# Reading a Designed Interface, Step by Step

The target is a pentatricopeptide repeat-containing protein from Solanoideae.

Target sequence: MINSYAIHGKGSDAVQLFELMLNQRIAPNEVSFISVLTACGHAGLVKEGCKYFRLMKQVYGIKPGVEHFSCMVDLFGRAGCLDEAYDFIHEKGISNMSEVWKVLLSSCLVHKNVKMARHVSEKLLQLQPSEHSPYILLSNTWSEHENWDEASKLRGLMQERKVMKHLGQSWT

Starting binder sequence, 64 residues: QPSLEDIVRRIRRAFRNGGEPNRRDVEVLIEVLLEYAARGGVPPEEREIYEEMKELAAALAKRQ

Modelled complex:
Amino acid sequence: MINSYAIHGKGSDAVQLFELMLNQRIAPNEVSFISVLTACGHAGLVKEGCKYFRLMKQVYGIKPGVEHFSCMVDLFGRAGCLDEAYDFIHEKGISNMSEVWKVLLSSCLVHKNVKMARHVSEKLLQLQPSEHSPYILLSNTWSEHENWDEASKLRGLMQERKVMKHLGQSWT
Amino acid sequence: QPSLEDIVRRIRRAFRNGGEPNRRDVEVLIEVLLEYAARGGVPPEEREIYEEMKELAAALAKRQ
Repeated sequence: MINSYAIHGKGSDAVQLFELMLNQRIAPNEVSFISVLTACGHAGLVKEGCKYFRLMKQVYGIKPGVEHFSCMVDLFGRAGCLDEAYDFIHEKGISNMSEVWKVLLSSCLVHKNVKMARHVSEKLLQLQPSEHSPYILLSNTWSEHENWDEASKLRGLMQERKVMKHLGQSWT
Repeated sequence: QPSLEDIVRRIRRAFRNGGEPNRRDVEVLIEVLLEYAARGGVPPEEREIYEEMKELAAALAKRQ
């Protein structure tokens, strides 16, 4: 079979292209790593993505940003490695980045992991207590999976937070 | 900024002449191909140029 993999041997096009970049002595930058990590996530190449994430700081001195961390959480999440994504967030000390929790929540929805989705939504609420987006997204997810009790609980929590905010504004 | 067709043409010409392609053209070639790989697909209107770019990337890899 002749296809686009003829130039790569083993692995995906993204890995071979990134390695070609290095062989051509083209220095990767933050965008190059976003691209290769995103491609690894799309192709399910968890081991390769982890390797490139380590190389970014250890070899090229590039400090990972929110986008790189989000790519890694997405990489684990797309592969169904939800516990690994969760552990990654804690191991890297990025629990304060709401963006990575949003990516993990999306993966939990795709993989129908209700227990982790609830846990992740609680983390998002701690980080963004006045934001309605996490409540709305999670409520819609529970409704899509016919988990109406959980959807009702989230809508109630949303209303409680609005009420507490308005009480602080209206008479005190 | 040069079109992808111009970049492909210049790289192909350098190969024909037995010389080294322009470094910036090679950088753009590889960066664009990596971006397509990140998207997981190529728009139909870009498929012909994409296949030409892949051929040049393969040629670059073999010259190493």

Every structure and every verdict on binding here comes from computational prediction; nothing has been measured in a laboratory.

## 1. Leucine 34 to isoleucine

The starting design is the first incumbent. Its Leu34, on helix 2, packs against the target's Ala14, Phe18 and Ser35. What happens if the same greasy bulk is branched differently, with leucine 34 to isoleucine?

Result: the mutation is expected to hurt badly, and the incumbent stays. Ile34 still finds target Phe18 and Ser35 and adds Leu17 and Met21, but loses Ala14. Since size and greasiness barely change, the side chain's shape probably matters here.

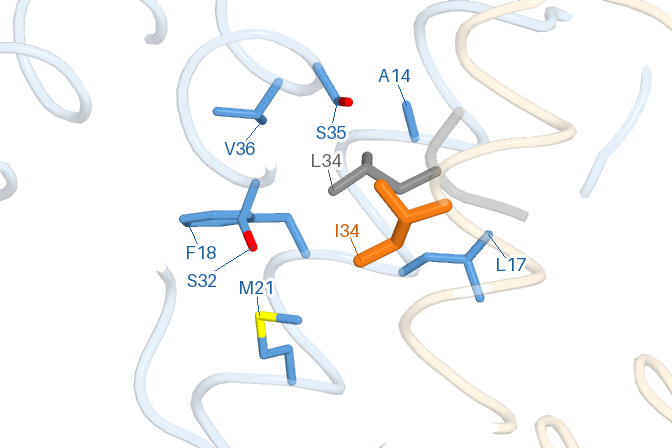
Leucine 34 to isoleucine, old side chain gray and new one orange, with target residues including Ala14, Leu17, Phe18 and Ser35 in blue. Throughout, dashed lines are the polar contacts of just the one model drawn; a bond that most other predictions lack is treated as absent in the text.

## 2. Glutamate 27 to tryptophan

Glu27, on helix 2, lies against the target's Ile26. Does a large aromatic ring serve better there? The mutation is glutamate 27 to tryptophan.

Result: it is expected to hurt, plainly though not drastically, so the incumbent stays. Trp27 keeps Ile26, and elsewhere binder Glu31 gains a hydrogen bond to target Ser32 while binder Gln64 packs against target Asn23. The contacts alone do not explain the loss; the ring's bulk may be awkward here.

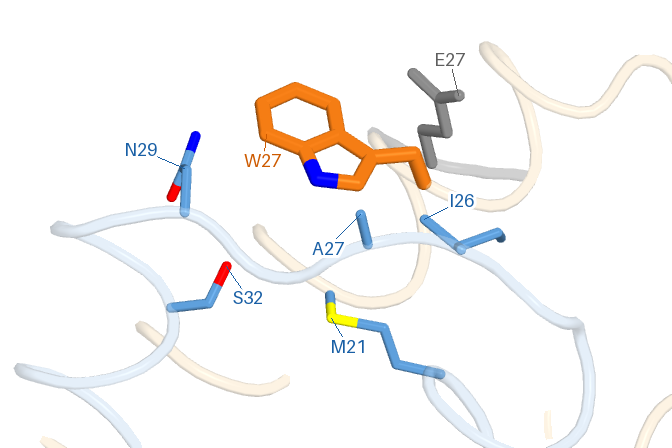
Glutamate 27 to tryptophan, with target residues including Met21, Ile26, Ala27 and Ser32.

## 3. Glutamate 27 to leucine, with lysine 54 to arginine

Now position 27 becomes greasy without becoming aromatic, while Lys54 on helix 3, which has no steady target contact in the incumbent, keeps its positive charge. How does the pair, glutamate 27 to leucine and lysine 54 to arginine, fare?

Result: together the mutations are expected to hurt badly, and neither is kept. The model settles on no reliable placement for either new side chain, so the old contact with target Ile26 cannot be counted on. Losing a charged group at position 27 may contribute, but the pair cannot be split.

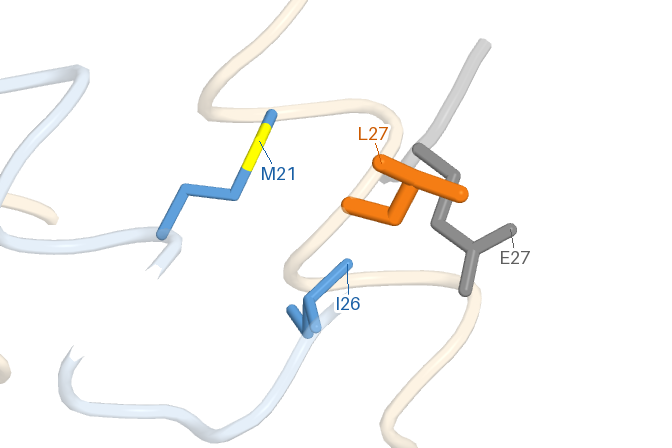
Glutamate 27 to leucine, with target residues Met21 and Ile26.

## 4. Alanine 37 to isoleucine, with leucine 60 to glutamine

Ala37 on helix 2 rests on target Ala14, and Leu60 on helix 3 rests on target Leu20. Can the first spot take more bulk while the second turns polar, through alanine 37 to isoleucine and leucine 60 to glutamine?

Result: the pair is expected to hurt badly, and the incumbent stands. Yet contacts are gained: Ile37 reaches target Asp13 as well as Ala14, Gln60 adds packing and a hydrogen bond with target Gln24, and binder Ile30 meets target Leu17. Binder Ala38 loses target Ser35. Crowding by Ile37 is one plausible cause, though Gln60 may share the blame.

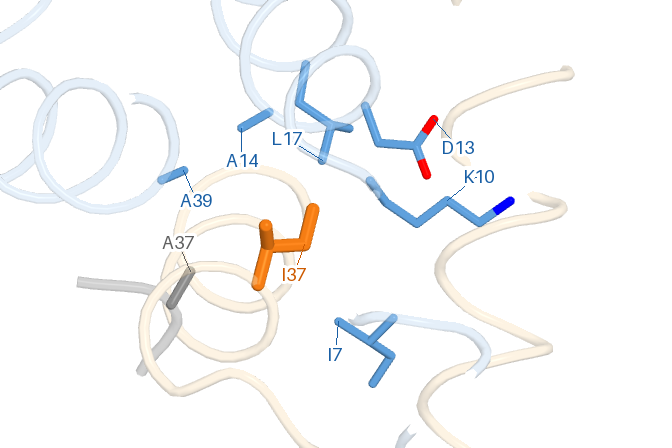
Alanine 37 to isoleucine, with target residues including Lys10, Asp13, Ala14 and Leu17.

## 5. Leucine 34 to isoleucine, with alanine 58 to methionine

Isoleucine returns at position 34, this time with a longer side chain on helix 3, where Ala58 has no steady target contact. Does the company of alanine 58 to methionine change the verdict on leucine 34 to isoleucine?

Result: no; the pair is expected to hurt badly, and the incumbent remains. Ile34 now packs against target Leu17 and Ser32, giving up Ala14, Phe18 and Ser35. Met58 only grazes target Gln16. Isoleucine 34 has the same outcome alone, so it probably accounts for much of this one.

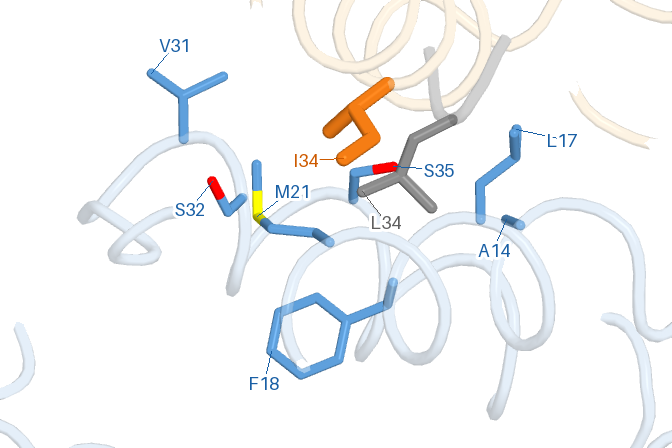
Leucine 34 to isoleucine in the paired variant, with target residues including Ala14, Leu17, Phe18 and Ser32.

## 6. Alanine 58 to arginine

What does a long, positively charged side chain do at position 58 by itself? The mutation is alanine 58 to arginine.

Result: it is expected to make almost no difference, and the incumbent is retained. Arg58, like Ala58, has no steady target contact, which fits a neutral outcome. Binder Ala38 loses its packing on target Thr38, without a visible penalty.

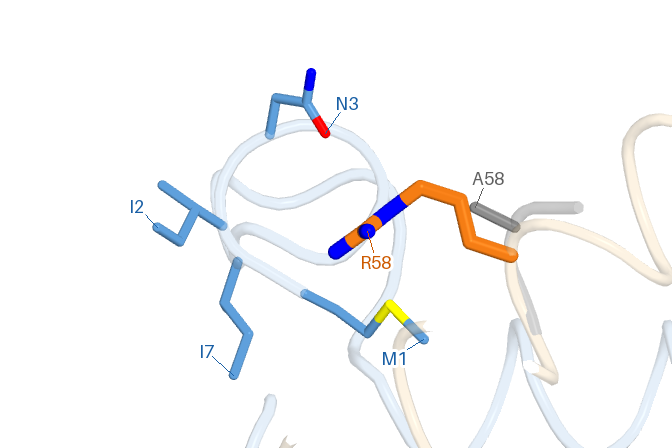
Alanine 58 to arginine, with target residues Met1, Ile2, Asn3 and Ile7.

## 7. Glutamate 31 to methionine

Glu31, on helix 2, has only a slight brush with target Met21. Would a flexible, greasy side chain make more of the spot, through glutamate 31 to methionine?

Result: it makes more contact but is expected to leave binding about the same, so the incumbent stays. Met31 packs against target Met21, Val31 and Ser32. Losing a charge may offset the added packing, though the contacts cannot show this.

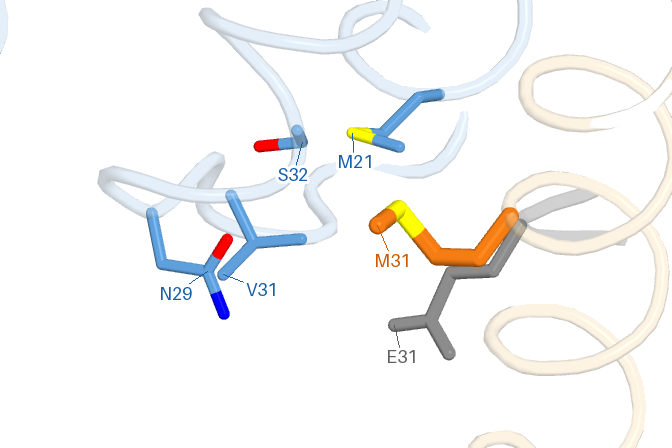
Glutamate 31 to methionine, with target residues Met21, Asn29, Val31 and Ser32.

## 8. Leucine 33 to tyrosine, with tyrosine 50 to phenylalanine

Leu33 on helix 2 packs on target Leu17, while Tyr50 on helix 3 lightly touches target Asp13. What if the first becomes aromatic and the second loses its hydroxyl, by leucine 33 to tyrosine and tyrosine 50 to phenylalanine?

Result: the pair is expected to hurt badly, and neither mutation is carried forward. Neither new side chain has a dependable modelled position. The larger Tyr33 may not fit beside Leu17, but this step does not separate the two changes.

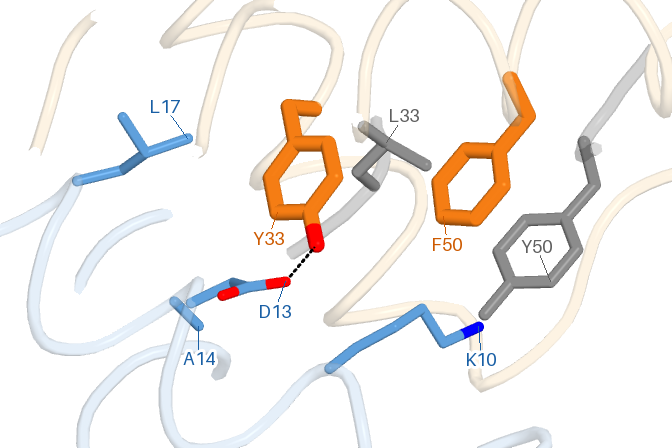
Leucine 33 to tyrosine and tyrosine 50 to phenylalanine, with target residues Lys10, Asp13, Ala14 and Leu17.

## 9. Leucine 33 to lysine, with lysine 54 to serine

Can position 33 carry a charge instead? This step combines leucine 33 to lysine with lysine 54 to serine, which removes a charge on helix 3.

Result: the pair is expected to hurt badly, and the incumbent holds. Lys33 still packs on target Leu17, and Ser54 has no steady contact, as before. Binder Leu34 gains target Met21 and a backbone hydrogen bond to target Ser35, and binder Gln64 gains target Asn23; binder Ala38 loses target Thr38. A charge against greasy Leu17 is a likely handicap, though not an isolated one.

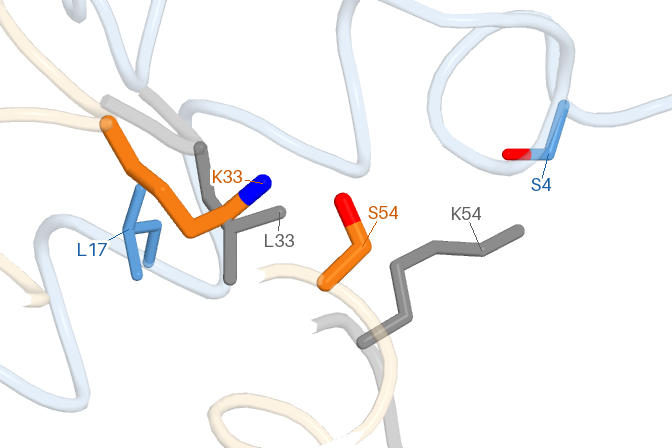
Leucine 33 to lysine and lysine 54 to serine, with target residues Ser4 and Leu17.

## 10. Valine 26 to asparagine, with glycine 40 to histidine

Val26 on helix 2 lightly touches target Gln24 and Ile26; Gly40, in the loop after that helix, lightly touches target His42. Do these edges accept larger polar groups, in valine 26 to asparagine and glycine 40 to histidine?

Result: the pair is expected to hurt badly, and the incumbent stays. Neither replacement is placed reliably. Asparagine gives up valine's greasy surface near Ile26, a possible cause, but histidine 40 could matter equally.

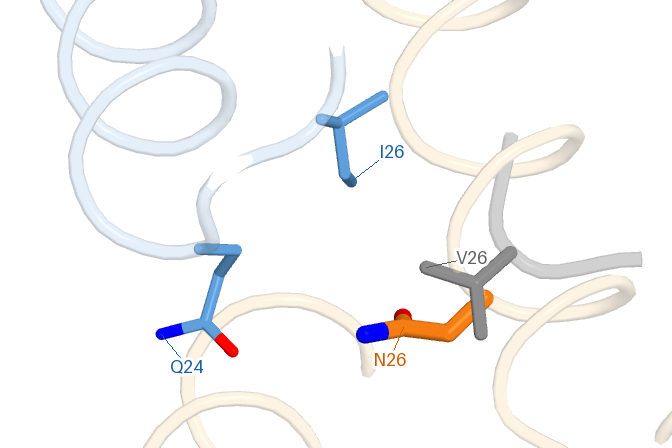
Valine 26 to asparagine, with target residues Gln24 and Ile26.

## 11. Leucine 34 to lysine

Back to position 34, among target Ala14, Phe18 and Ser35. What does a positive charge do there, with leucine 34 to lysine?

Result: it is expected to hurt badly, and the incumbent is unchanged. The model offers no trustworthy position for Lys34, so leucine's contacts have no clear replacement. A charged group is probably costly beside a ring as greasy as Phe18.

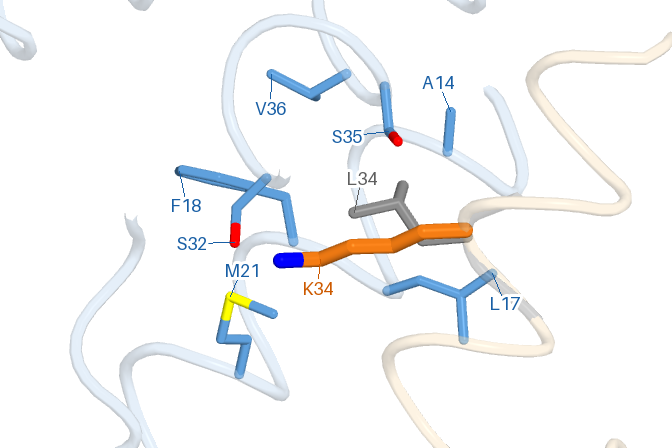
Leucine 34 to lysine, laid onto the earlier design's pose, with target residues including Ala14, Leu17, Phe18 and Ser35.

## 12. Valine 26 to threonine, with alanine 38 to glutamate

Threonine resembles valine in size but is more polar. Ala38, near the end of helix 2, packs on target Ser35 and Thr38. How do valine 26 to threonine and alanine 38 to glutamate perform together?

Result: they are expected to hurt badly, and neither is kept. Both new side chains lack a firm modelled placement. Glutamate adds both size and negative charge where a tiny residue sat, which may be unwelcome, but threonine 26 cannot be cleared.

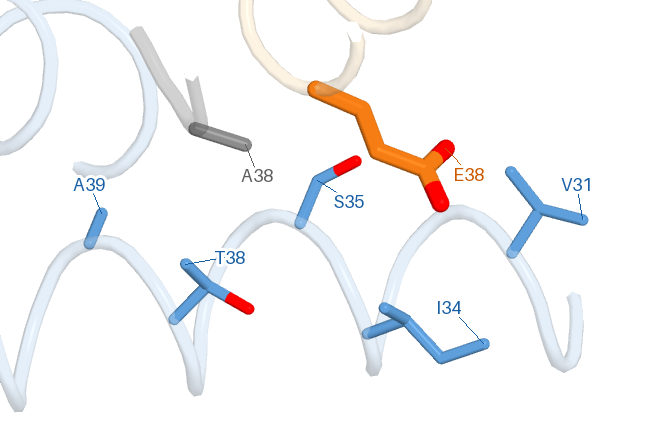
Alanine 38 to glutamate, with target residues including Val31, Ser35, Thr38 and Ala39.

## 13. Glutamate 27 to aspartate

What if position 27 keeps its negative charge but gets a shorter side chain, through glutamate 27 to aspartate?

Result: it is expected to hurt badly, and the incumbent stays. Asp27 has no reliable placement against target Ile26. Since the charge is unchanged, lost reach is the natural suspect.

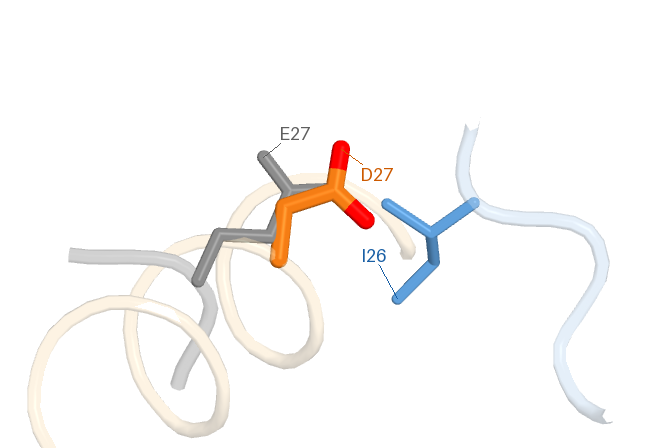
Glutamate 27 to aspartate, with target residue Ile26.

## 14. Glutamate 27 to arginine, with alanine 59 to glutamate

Now position 27 becomes long and positive, while Ala59 on helix 3, without steady target contact, becomes negative. What do glutamate 27 to arginine and alanine 59 to glutamate do?

Result: the pair is expected to help, and both mutations enter the new incumbent. Arg27 keeps its packing on target Ile26, and its side chain adds a hydrogen bond to the backbone of target Ala27. Glu59 makes no steady contact, while binder Gln64 gains target Asn23. Arginine's length and polarity offer a likely reason, though glutamate 59 is not tested apart.

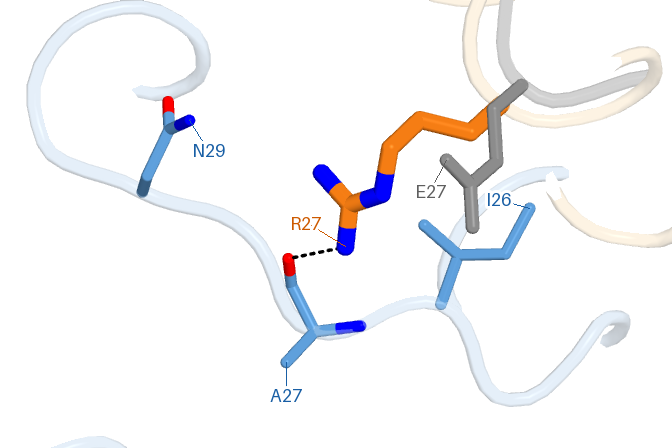
Glutamate 27 to arginine, with target residues Ile26, Ala27 and Asn29.

## 15. Tyrosine 50 to phenylalanine

On the new incumbent, what does removing the hydroxyl at position 50 do by itself? The mutation is tyrosine 50 to phenylalanine.

Result: it is expected to change little, and the incumbent is kept. Tyr50's slight touch on target Asp13 disappears, and so faint a contact probably contributes little. This also makes tyrosine 33 the likelier culprit in step 8, although the background there was different.

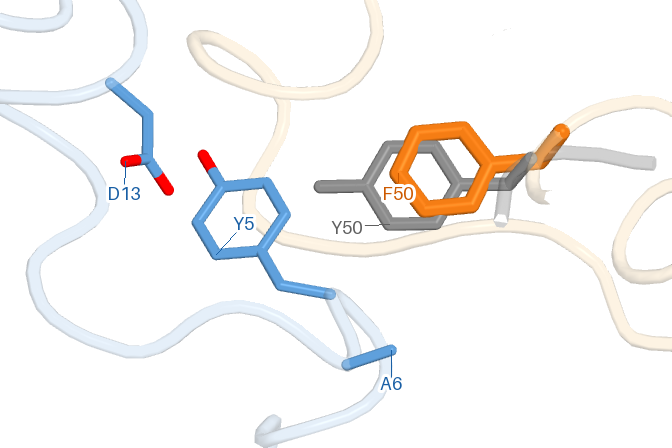
Tyrosine 50 to phenylalanine, with target residues Tyr5, Ala6 and Asp13.

## 16. Leucine 34 to asparagine

In this incumbent Leu34 packs on target Ala14, Leu17 and Phe18. Can an uncharged polar group take its place, by leucine 34 to asparagine?

Result: it is expected to hurt badly, and the incumbent stays. Asn34 has no dependable placement. Being polar, it is probably a poor partner for these greasy neighbors even without a charge.

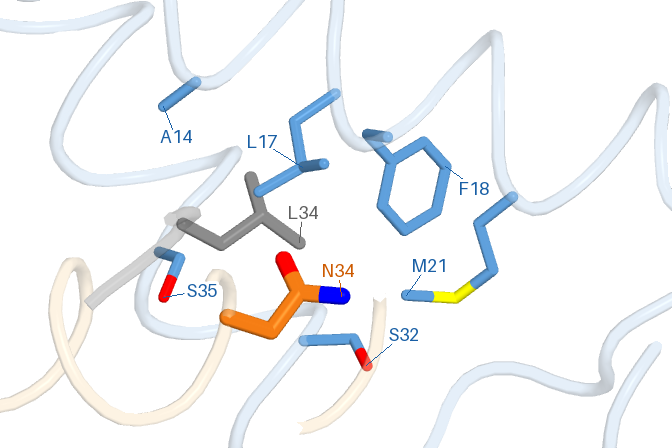
Leucine 34 to asparagine, with target residues including Ala14, Leu17, Phe18 and Met21.

## 17. Alanine 38 to arginine, with lysine 54 to tyrosine

Ala38 packs on target Ser35 and Thr38, and its backbone hydrogen-bonds to target His42; Lys54 grazes target Asp13. What follows from alanine 38 to arginine and lysine 54 to tyrosine?

Result: the pair is expected to leave binding about where it was, and the incumbent remains. The binder's pose shifts. Arg38 keeps only Ser35, while Tyr54 packs on target Ala6 and Ile7 and its side chain hydrogen-bonds to the backbone of Ala6. Binder Leu34 also gains target Met21. Gains and losses may cancel, but neither mutation's share is known.

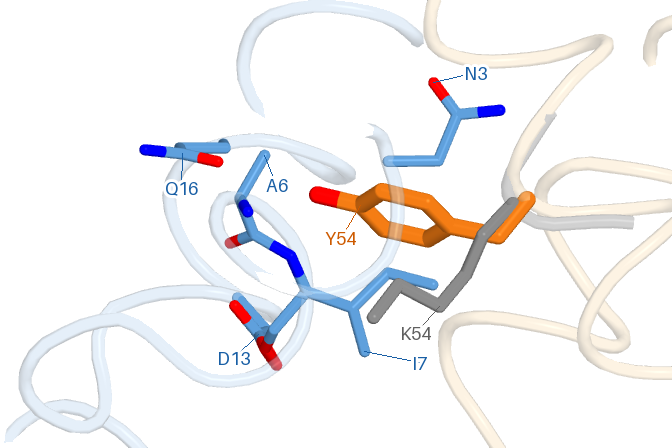
Lysine 54 to tyrosine, with target residues including Ala6, Ile7, Asp13 and Gln16.

## 18. Leucine 33 to alanine

Position 33 has been tried with an aromatic ring and with a charge. What if it simply shrinks, by leucine 33 to alanine?

Result: the mutation is expected to help, and it joins the incumbent. Ala33 still packs on target Leu17. Elsewhere, binder Glu35 gains target Val31, Ala37 gains Asp13, and Lys54 forms a salt bridge with Asp13; binder Val26 loses target Ile26. A smaller side chain may let the surrounding residues settle closer.

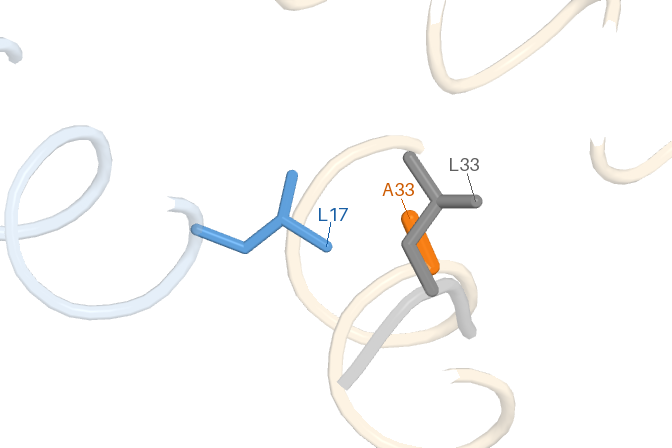
Leucine 33 to alanine, with target residue Leu17.

## 19. Alanine 37 to valine

Ala37 now packs on target Asp13 and Ala14. Is there room for a modest increase in size, alanine 37 to valine?

Result: it is expected to hurt badly, and the incumbent stands. Val37 keeps both contacts, and binder Val26, Ala38 and Gly40 gain target Ile26, Thr38 and a backbone hydrogen bond to Lys10, respectively. But binder Leu34 loses Ser32, Glu35 loses Val31, and Lys54 loses its salt bridge with Asp13. The added bulk probably disturbs the fit around it.

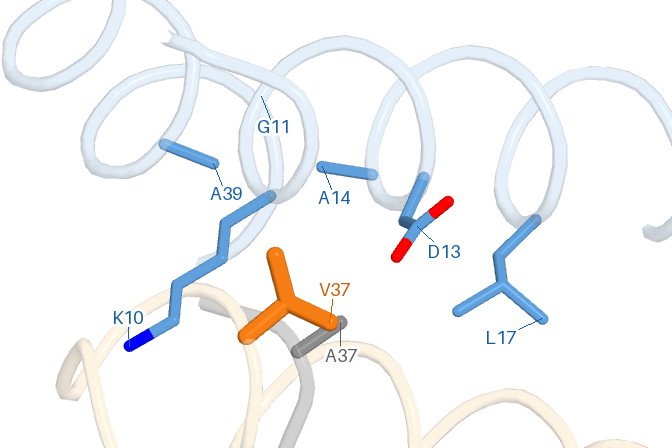
Alanine 37 to valine, with target residues including Lys10, Asp13, Ala14 and Leu17.

## The design that stands

The overall best is the incumbent from step 18, carrying arginine 27, alanine 33 and glutamate 59. It is predicted to bind far better than the starting design.

Final binder sequence: QPSLEDIVRRIRRAFRNGGEPNRRDVRVLIEVALEYAARGGVPPEEREIYEEMKELAAELAKRQ

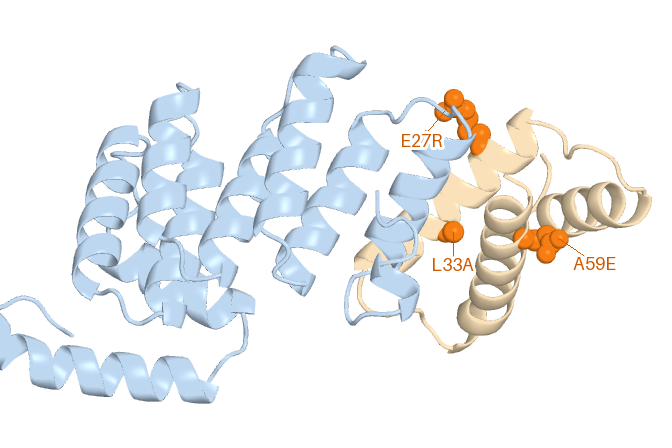
The whole final complex, target pale blue and binder pale orange, with the side chains that differ from the start as orange spheres.

## What this target wants from a binder

The predictions favor a helix 2 that is greasy at its center, small where it runs close, and polar with reach at its edge. Position 34 carries the center: leucine suits target Ala14, Leu17 and Phe18, whereas isoleucine, lysine and asparagine are all expected to hurt badly. Keep leucine there.

Positions 33 and 37 favor alanine. At 33, shrinking from leucine is expected to help, while tyrosine and lysine fail in pairs. At 37, valine alone is expected to hurt badly, and isoleucine does so in company. More contacts do not guarantee a better design.

Position 27 favors a long side chain that can lie along target Ile26 and also hydrogen-bond. Arginine fits, with the caveat that it arrives with glutamate 59; aspartate, tryptophan and, in a pair, leucine do not.

Other lessons are softer. Valine 26 is best left alone, since both polar replacements fail, though each has a partner. At position 38, avoid glutamate provisionally; arginine is tolerated alongside tyrosine 54. Lysine 54 is worth keeping for its modelled salt bridge with target Asp13, and Leu60 for its packing on target Leu20, though neither is tested alone. Positions 31, 50 and 58 appear more forgiving: methionine, phenylalanine and arginine, respectively, change little there.